# Designing a minibinder for a Knr4/Smi1-like protein

The target is a Knr4/Smi1-like domain-containing protein from Pseudomonadota.

Target sequence: MKNSISDLINKNILDGSEVVISGEVNKEFVKKAESMLGVSFPPSYSSFIEKFGSIEIDNRSFAGLFENEVGQDGDVVSFTLFQREDVGLPNKYIALDFQDGDYLLCIDTSIVNNENEYPVVLVNPDSLESHKVNDSFYDYITEYLDA

Starting binder: MRYEIALDPYPNERGDVIRIRIYRYDDGDETRVLLAAGQYRLTVEVLERLRARARELGADPEVLAEIEAALARLR

Modelled complex:
Amino acid sequence: MKNSISDLINKNILDGSEVVISGEVNKEFVKKAESMLGVSFPPSYSSFIEKFGSIEIDNRSFAGLFENEVGQDGDVVSFTLFQREDVGLPNKYIALDFQDGDYLLCIDTSIVNNENEYPVVLVNPDSLESHKVNDSFYDYITEYLDA
Amino acid sequence: MRYEIALDPYPNERGDVIRIRIYRYDDGDETRVLLAAGQYRLTVEVLERLRARARELGADPEVLAEIEAALARLR
Repeated sequence: MKNSISDLINKNILDGSEVVISGEVNKEFVKKAESMLGVSFPPSYSSFIEKFGSIEIDNRSFAGLFENEVGQDGDVVSFTLFQREDVGLPNKYIALDFQDGDYLLCIDTSIVNNENEYPVVLVNPDSLESHKVNDSFYDYITEYLDA
Repeated sequence: MRYEIALDPYPNERGDVIRIRIYRYDDGDETRVLLAAGQYRLTVEVLERLRARARELGADPEVLAEIEAALARLR
């Protein structure tokens, strides 16, 4: 692992990207989000939420939590529950983003690829077929930030 | 404190997705806090939820008019 997420965020800011974060979130709200979705969050995603809440970089965002509330419109709980109802997204997925209407970016909690980490996958919202894009949320977001 | 809601109804060429961003600004501070960001299918349900949230946050009339125009186009 070459750089922390914080270092890569700072690099993006210095390179002229507009970065907006929600702010730190207490661990108890991450636990509440897990309970409401019926899944465990992988450590890299839990740590991301605790430190940043959620993040937007230019025109791309990664769902998380806002302040000390869970289930607000636009957070990962509301977004994932919406996708379960809207496209029948299986309960094993944590939905992070809807990539331009083509794929849902998700963490697949049914598969353990690394020490307590889950792969990040793209899910077709019509067929529900998926394919892996990274071994973990950490790999996905650091690769995105390093681009 | 005040809120900004930014909408982009065409992040793709198909025009079937909307990007929604909600920011909060603390009084006298140009630093903004992200309250929501994401892309959603452009549907009546999504727009009605957005309208309700925009009203709750006291959004400018221009934002509400934009949401109403988007709703009208789906019919």

Every structure and binding change here is a computational prediction, not an experimental observation.

## 1. What happens with Arg14 to Lys and Gln39 to Pro?

Result: Predicted binding is weaker than for the starting design, though no reliable pose emerges. The binder's loop residue Arg14 originally forms a salt bridge with target Asp102, while Gln39, in strand 3, hydrogen-bonds to target Asp100 and lies against Phe98. Proline may disrupt that strand, but neither change is tested alone.

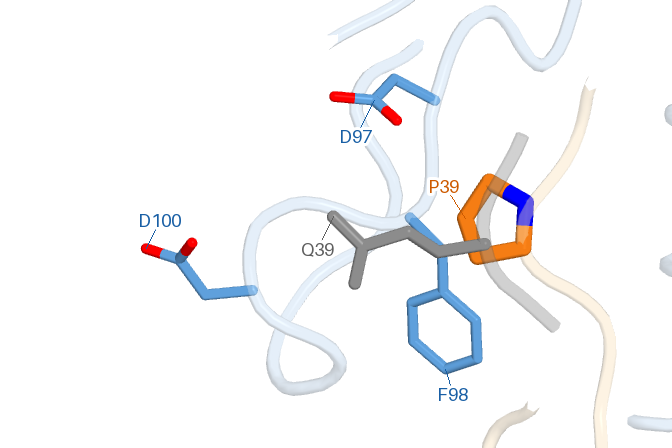
Gln39 to Pro near Asp97, Phe98 and Asp100, with the old side chain gray, the new one orange and target residues blue. The close-ups each come from a single predicted structure, whose polar contacts are dashed; the text counts only contacts that most of the models share.

## 2. What does Leu34 to Lys do?

Result: This variant is predicted to bind more weakly. In strand 3, Leu34 nestles among the target's Val20, Ile21, Ser54, Ile55 and Glu56 and makes backbone hydrogen bonds with Ile21 and Ser22. Lysine retains only the Val20 contact and a hydrogen bond to Ser54, suggesting that a charge suits this partly hydrophobic site poorly.

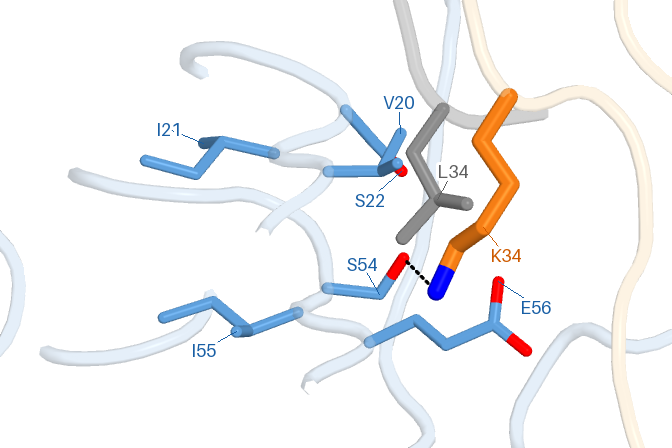
Leu34 to Lys beside target Val20, Ile21, Ser54 and Glu56.

## 3. How about Arg41 to Lys and Val46 to Gln?

Result: Weaker binding is predicted. At position 41 in strand 3, lysine rests against target Phe98 as arginine does. In helix 1, however, the polar glutamine only grazes target Phe82, where valine packs. That lost hydrophobic contact is a plausible cause.

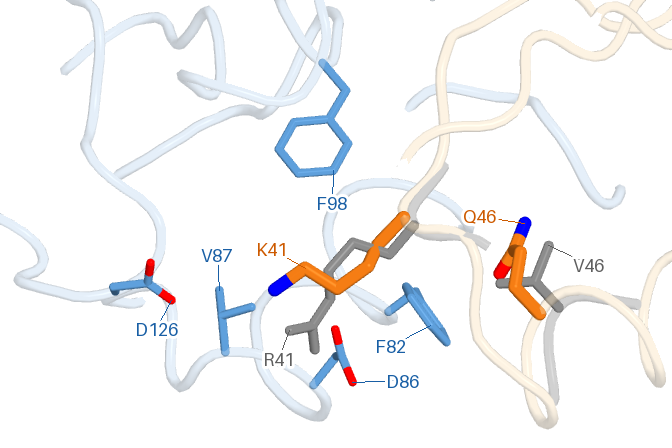
Arg41 to Lys and Val46 to Gln near target Phe82 and Phe98.

## 4. What comes of Tyr23 to Ser and Leu35 to Lys?

Result: Predicted binding is about the same, so the starting design remains the running best. Shrinking Tyr23 in strand 2 removes a hydrogen bond to target Glu56 and most contact with Val20. In strand 3, Lys35 swaps packing against target Glu67 for a salt bridge, which may compensate.

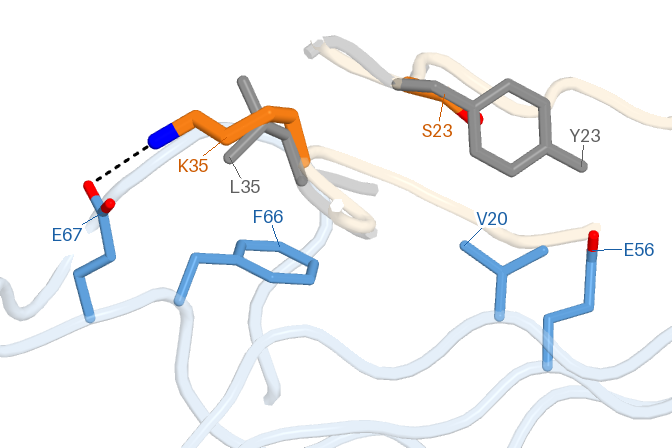
Tyr23 to Ser and Leu35 to Lys near target Val20, Glu56 and Glu67.

## 5. What does Gly38 to His do?

Result: The variant is predicted to bind much more tightly and becomes the running best. Glycine, in strand 3, only brushes target Ser61. Histidine reaches the target's Ala63, Gly74 and Phe79 and hydrogen-bonds to the Gly74 backbone. Its polar ring appears to fill unused space.

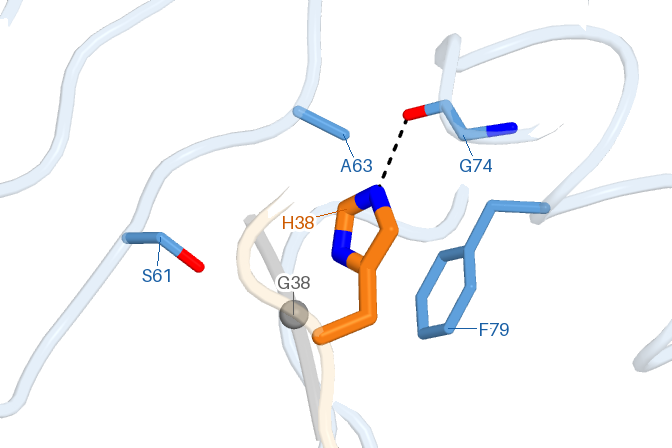
Gly38 to His among target Ser61, Ala63, Gly74 and Phe79.

## 6. How about Pro11 to Ser and Val33 to Ile?

Result: Tighter binding is predicted, and both changes carry forward. Position 11, in strand 1, has no lasting target contact either way, and position 33, in strand 3, still touches target Ser22. Nearby, the binder's Tyr10, Asn12 and Arg14 gain hydrogen bonds to the target backbone at Asp100, Gly101 and Asp102, respectively, though some other contacts go. Removing proline may let this segment settle differently.

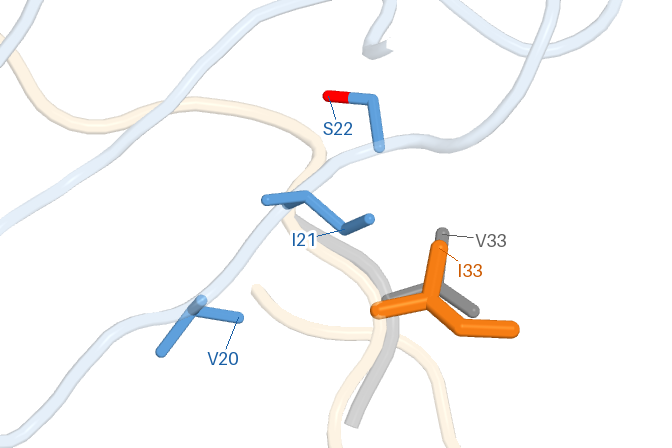
Val33 to Ile beside target Val20, Ile21 and Ser22.

## 7. What happens with Ala37 to Leu?

Result: The design is predicted to bind much more weakly. This strand 3 alanine touches target Glu56, and its backbone hydrogen-bonds to Ser61. Leucine contacts both but loses the bond, while binder Arg14 lets go of target Asn124 and Pro125. The extra bulk probably shifts the binder.

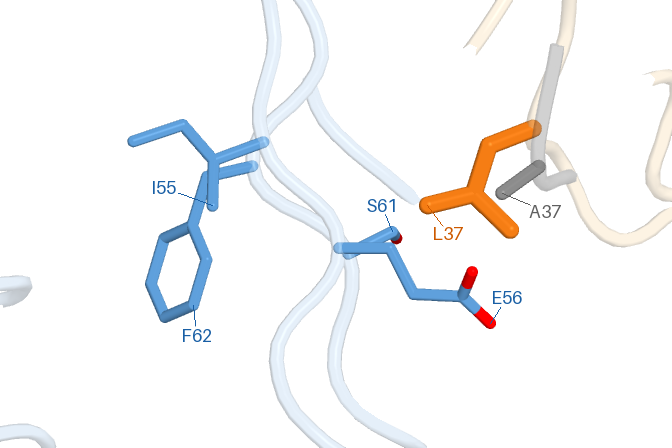
Ala37 to Leu beside target Glu56 and Ser61.

## 8. What comes of Arg14 to Met and Leu34 to Ile?

Result: Predicted binding is much weaker. Uncharged methionine still touches target Asp102 but gives up arginine's salt bridges to Asp102 and Asp126 and its hydrogen bond to Asn124. Isoleucine, branched nearer the backbone than leucine, loses the target's Ile21, Ser54 and Ile55. Either loss could matter.

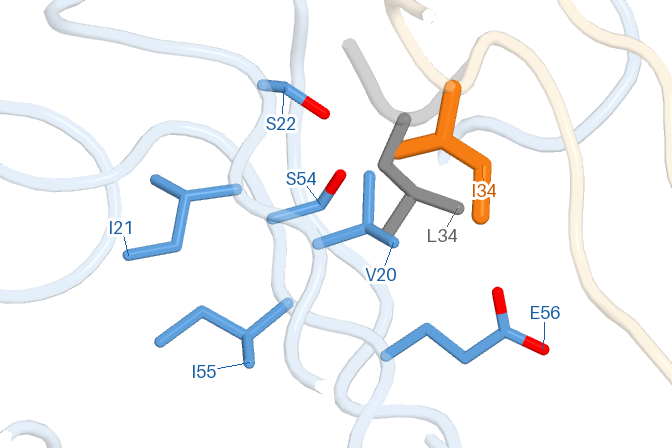
Leu34 to Ile near target Val20, Ile21, Ser54 and Ile55.

## 9. How about Asn12 to Arg and Leu35 to Val?

Result: This pair is predicted to bind much more weakly. Asn12, in strand 1, hydrogen-bonds to the target backbone at Asp100 and Gly101, whereas the longer arginine merely leans on Asp100. Val35 keeps target Phe66 but loses Glu67. The missing hydrogen bonds look like the greater cost.

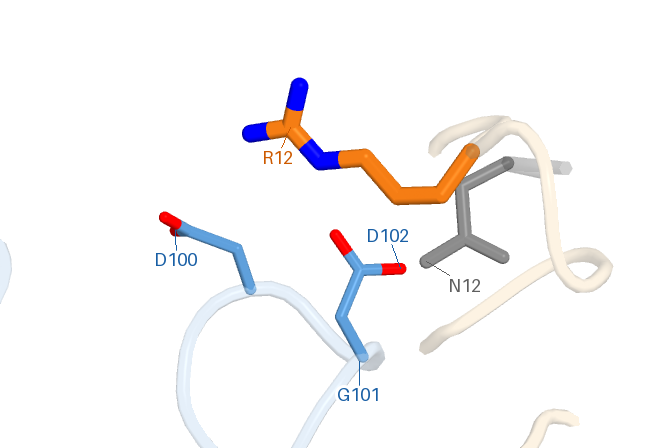
Asn12 to Arg beside target Asp100, Gly101 and Asp102.

## 10. What happens with Arg21 to Trp and Arg24 to Tyr?

Result: Much weaker binding is predicted, with the binder's placement uncertain. In the running best's strand 2, Arg21 hardly contacts target Glu56, while Arg24 forms a salt bridge with Glu67. Trading two positive charges for bulky rings may suit this acidic surface poorly.

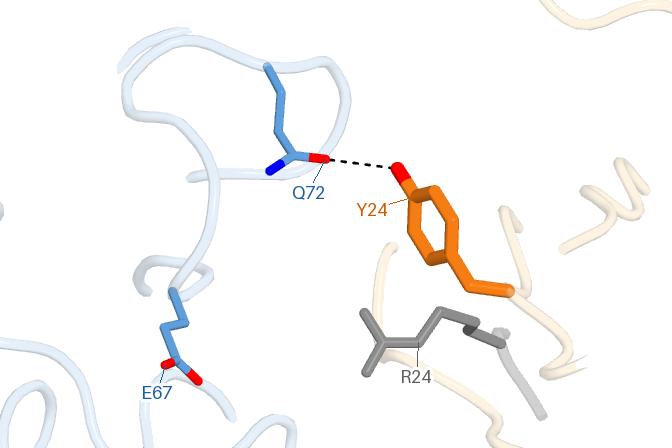
Arg24 to Tyr near target Glu67 and Gln72.

## 11. What does Arg53 to Gly do?

Result: The variant is predicted to bind more weakly. Arginine only skims the target's Gln72 and Asp73, and glycine makes no consistent contact, so contacts explain little. Glycine's flexibility may destabilize helix 1, where this residue sits.

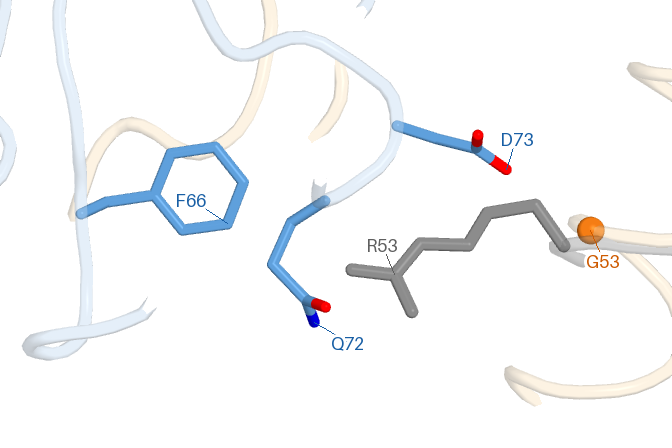
Arg53 to Gly near target Gln72 and Asp73.

## 12. What comes of Val17 to Ile and Gln39 to Asn?

Result: This design is predicted to bind more tightly and takes over as the running best. In strand 2, Ile17 touches target Gly101 as valine does. The shorter Asn39 still lies against target Phe98 and now hydrogen-bonds to its backbone instead of Gly101's. Binder Arg19 and Arg41 also gain hydrogen bonds to target Ser61 and Asp86, respectively. The credit cannot be divided between the changes.

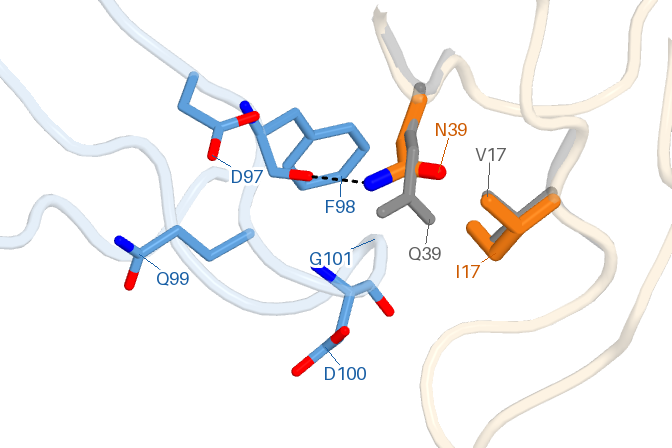
Val17 to Ile and Gln39 to Asn near target Phe98, Asp100 and Gly101.

## 13. How about Asp27 to Arg and Tyr40 to His?

Result: Predicted binding becomes much weaker. Loop position 27 stays clear of the target, and His40, in strand 3, touches target Phe79 and Phe82 just as tyrosine does. Binder Arg41 loses its bonds to target Asp86. The contacts leave the cause unclear, though a smaller, more polar ring may fit the phenylalanines less well.

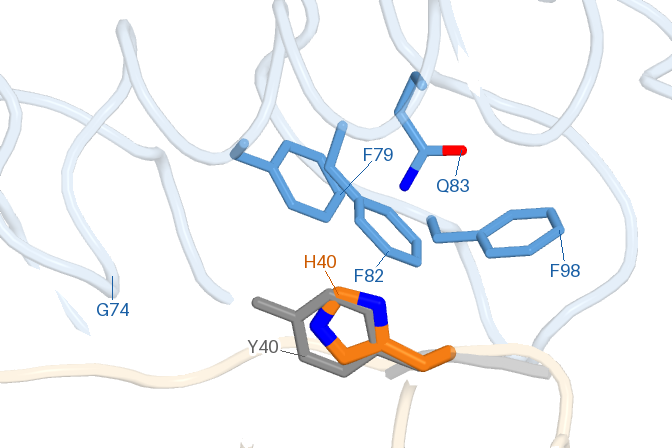
Tyr40 to His beside target Phe79 and Phe82.

## 14. What happens with Arg14 to Lys and Val46 to Trp?

Result: The pair is predicted to bind much more weakly, though without a trustworthy pose. Lysine keeps the charge but may not reproduce arginine's network with the target's Asp102, Asn124 and Asp126. Tryptophan could also be too large for valine's place against target Phe82.

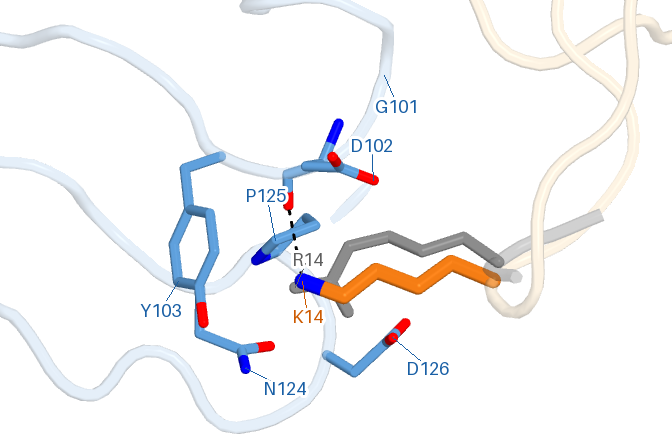
Arg14 to Lys near target Asp102, Asn124, Pro125 and Asp126.

## 15. What comes of Ala37 to Pro and Asn39 to Gln?

Result: Much weaker binding is predicted. Pro37 keeps its hold on target Glu56 and Ser61, and Gln39 keeps Phe98, so local contacts offer little explanation. Elsewhere, binder Arg19 and Arg41 lose their hydrogen bonds to target Ser61 and Asp86, perhaps because proline strains strand 3.

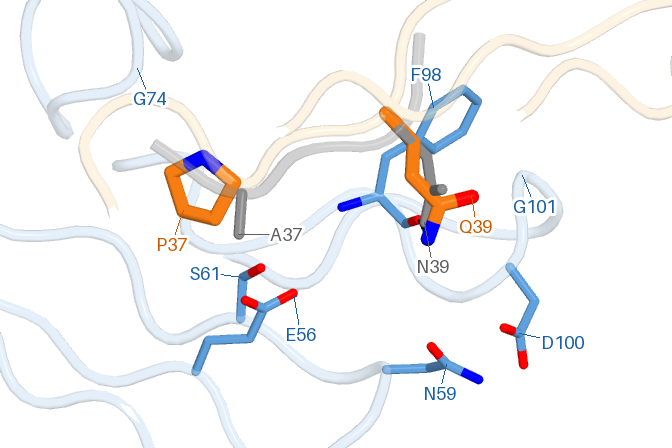
Ala37 to Pro and Asn39 to Gln near target Glu56, Ser61 and Phe98.

## 16. What does Leu35 to Val do alone?

Result: Predicted binding is essentially unchanged, and Leu35 stays. The shorter valine keeps target Phe66 and loses Glu67, apparently at little cost. This points to Asn12 to Arg as the main problem in variant 9, although the background differs.

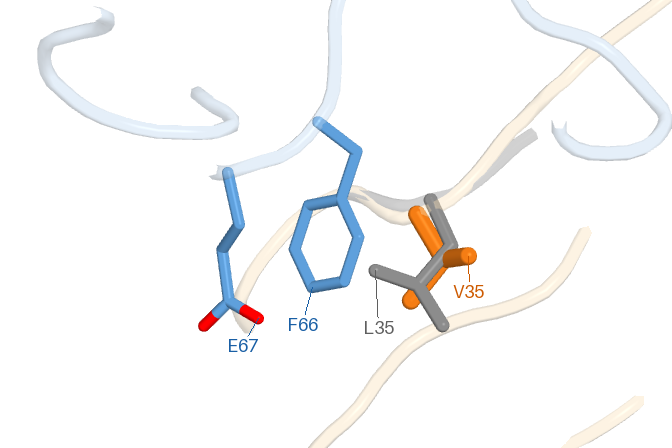
Leu35 to Val beside target Phe66 and Glu67.

## What this target wants

The best design is variant 12, which is predicted to bind much more tightly than the start. It carries Pro11 to Ser, Val17 to Ile, Val33 to Ile, Gly38 to His and Gln39 to Asn.

Best sequence: MRYEIALDPYSNERGDIIRIRIYRYDDGDETRILLAAHNYRLTVEVLERLRARARELGADPEVLAEIEAALARLR

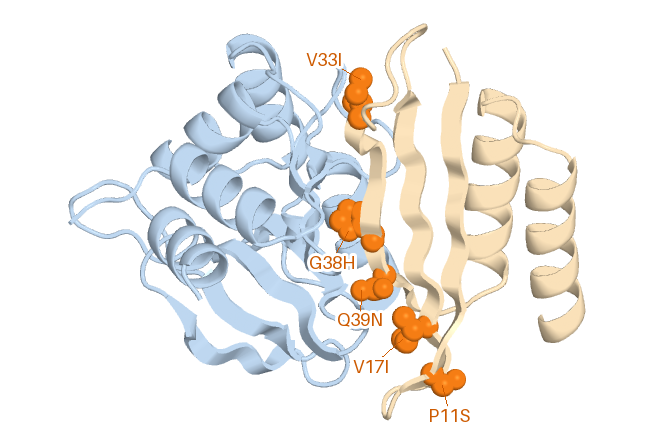
The final complex, with the target pale blue, the binder pale orange and changed side chains as orange spheres.

The predictions favor a closely fitted strand 3 in the binder: leucine at 34 against the target's Val20 and Ile21, a small alanine at 37, and histidine at 38 reaching target Gly74 and Phe79. Binder position 35 is more forgiving.

Evidence from paired changes is less certain. It favors Tyr40 and Val46 against the target's phenylalanines, Asn12 and Asn39 for hydrogen bonds to the target backbone, and Arg14 and Arg24 facing its acidic side chains.

The predictions argue against charge at binder position 34, bulk at 37 and glycine at 53, and more tentatively against proline in strand 3 or any replacement for Arg14.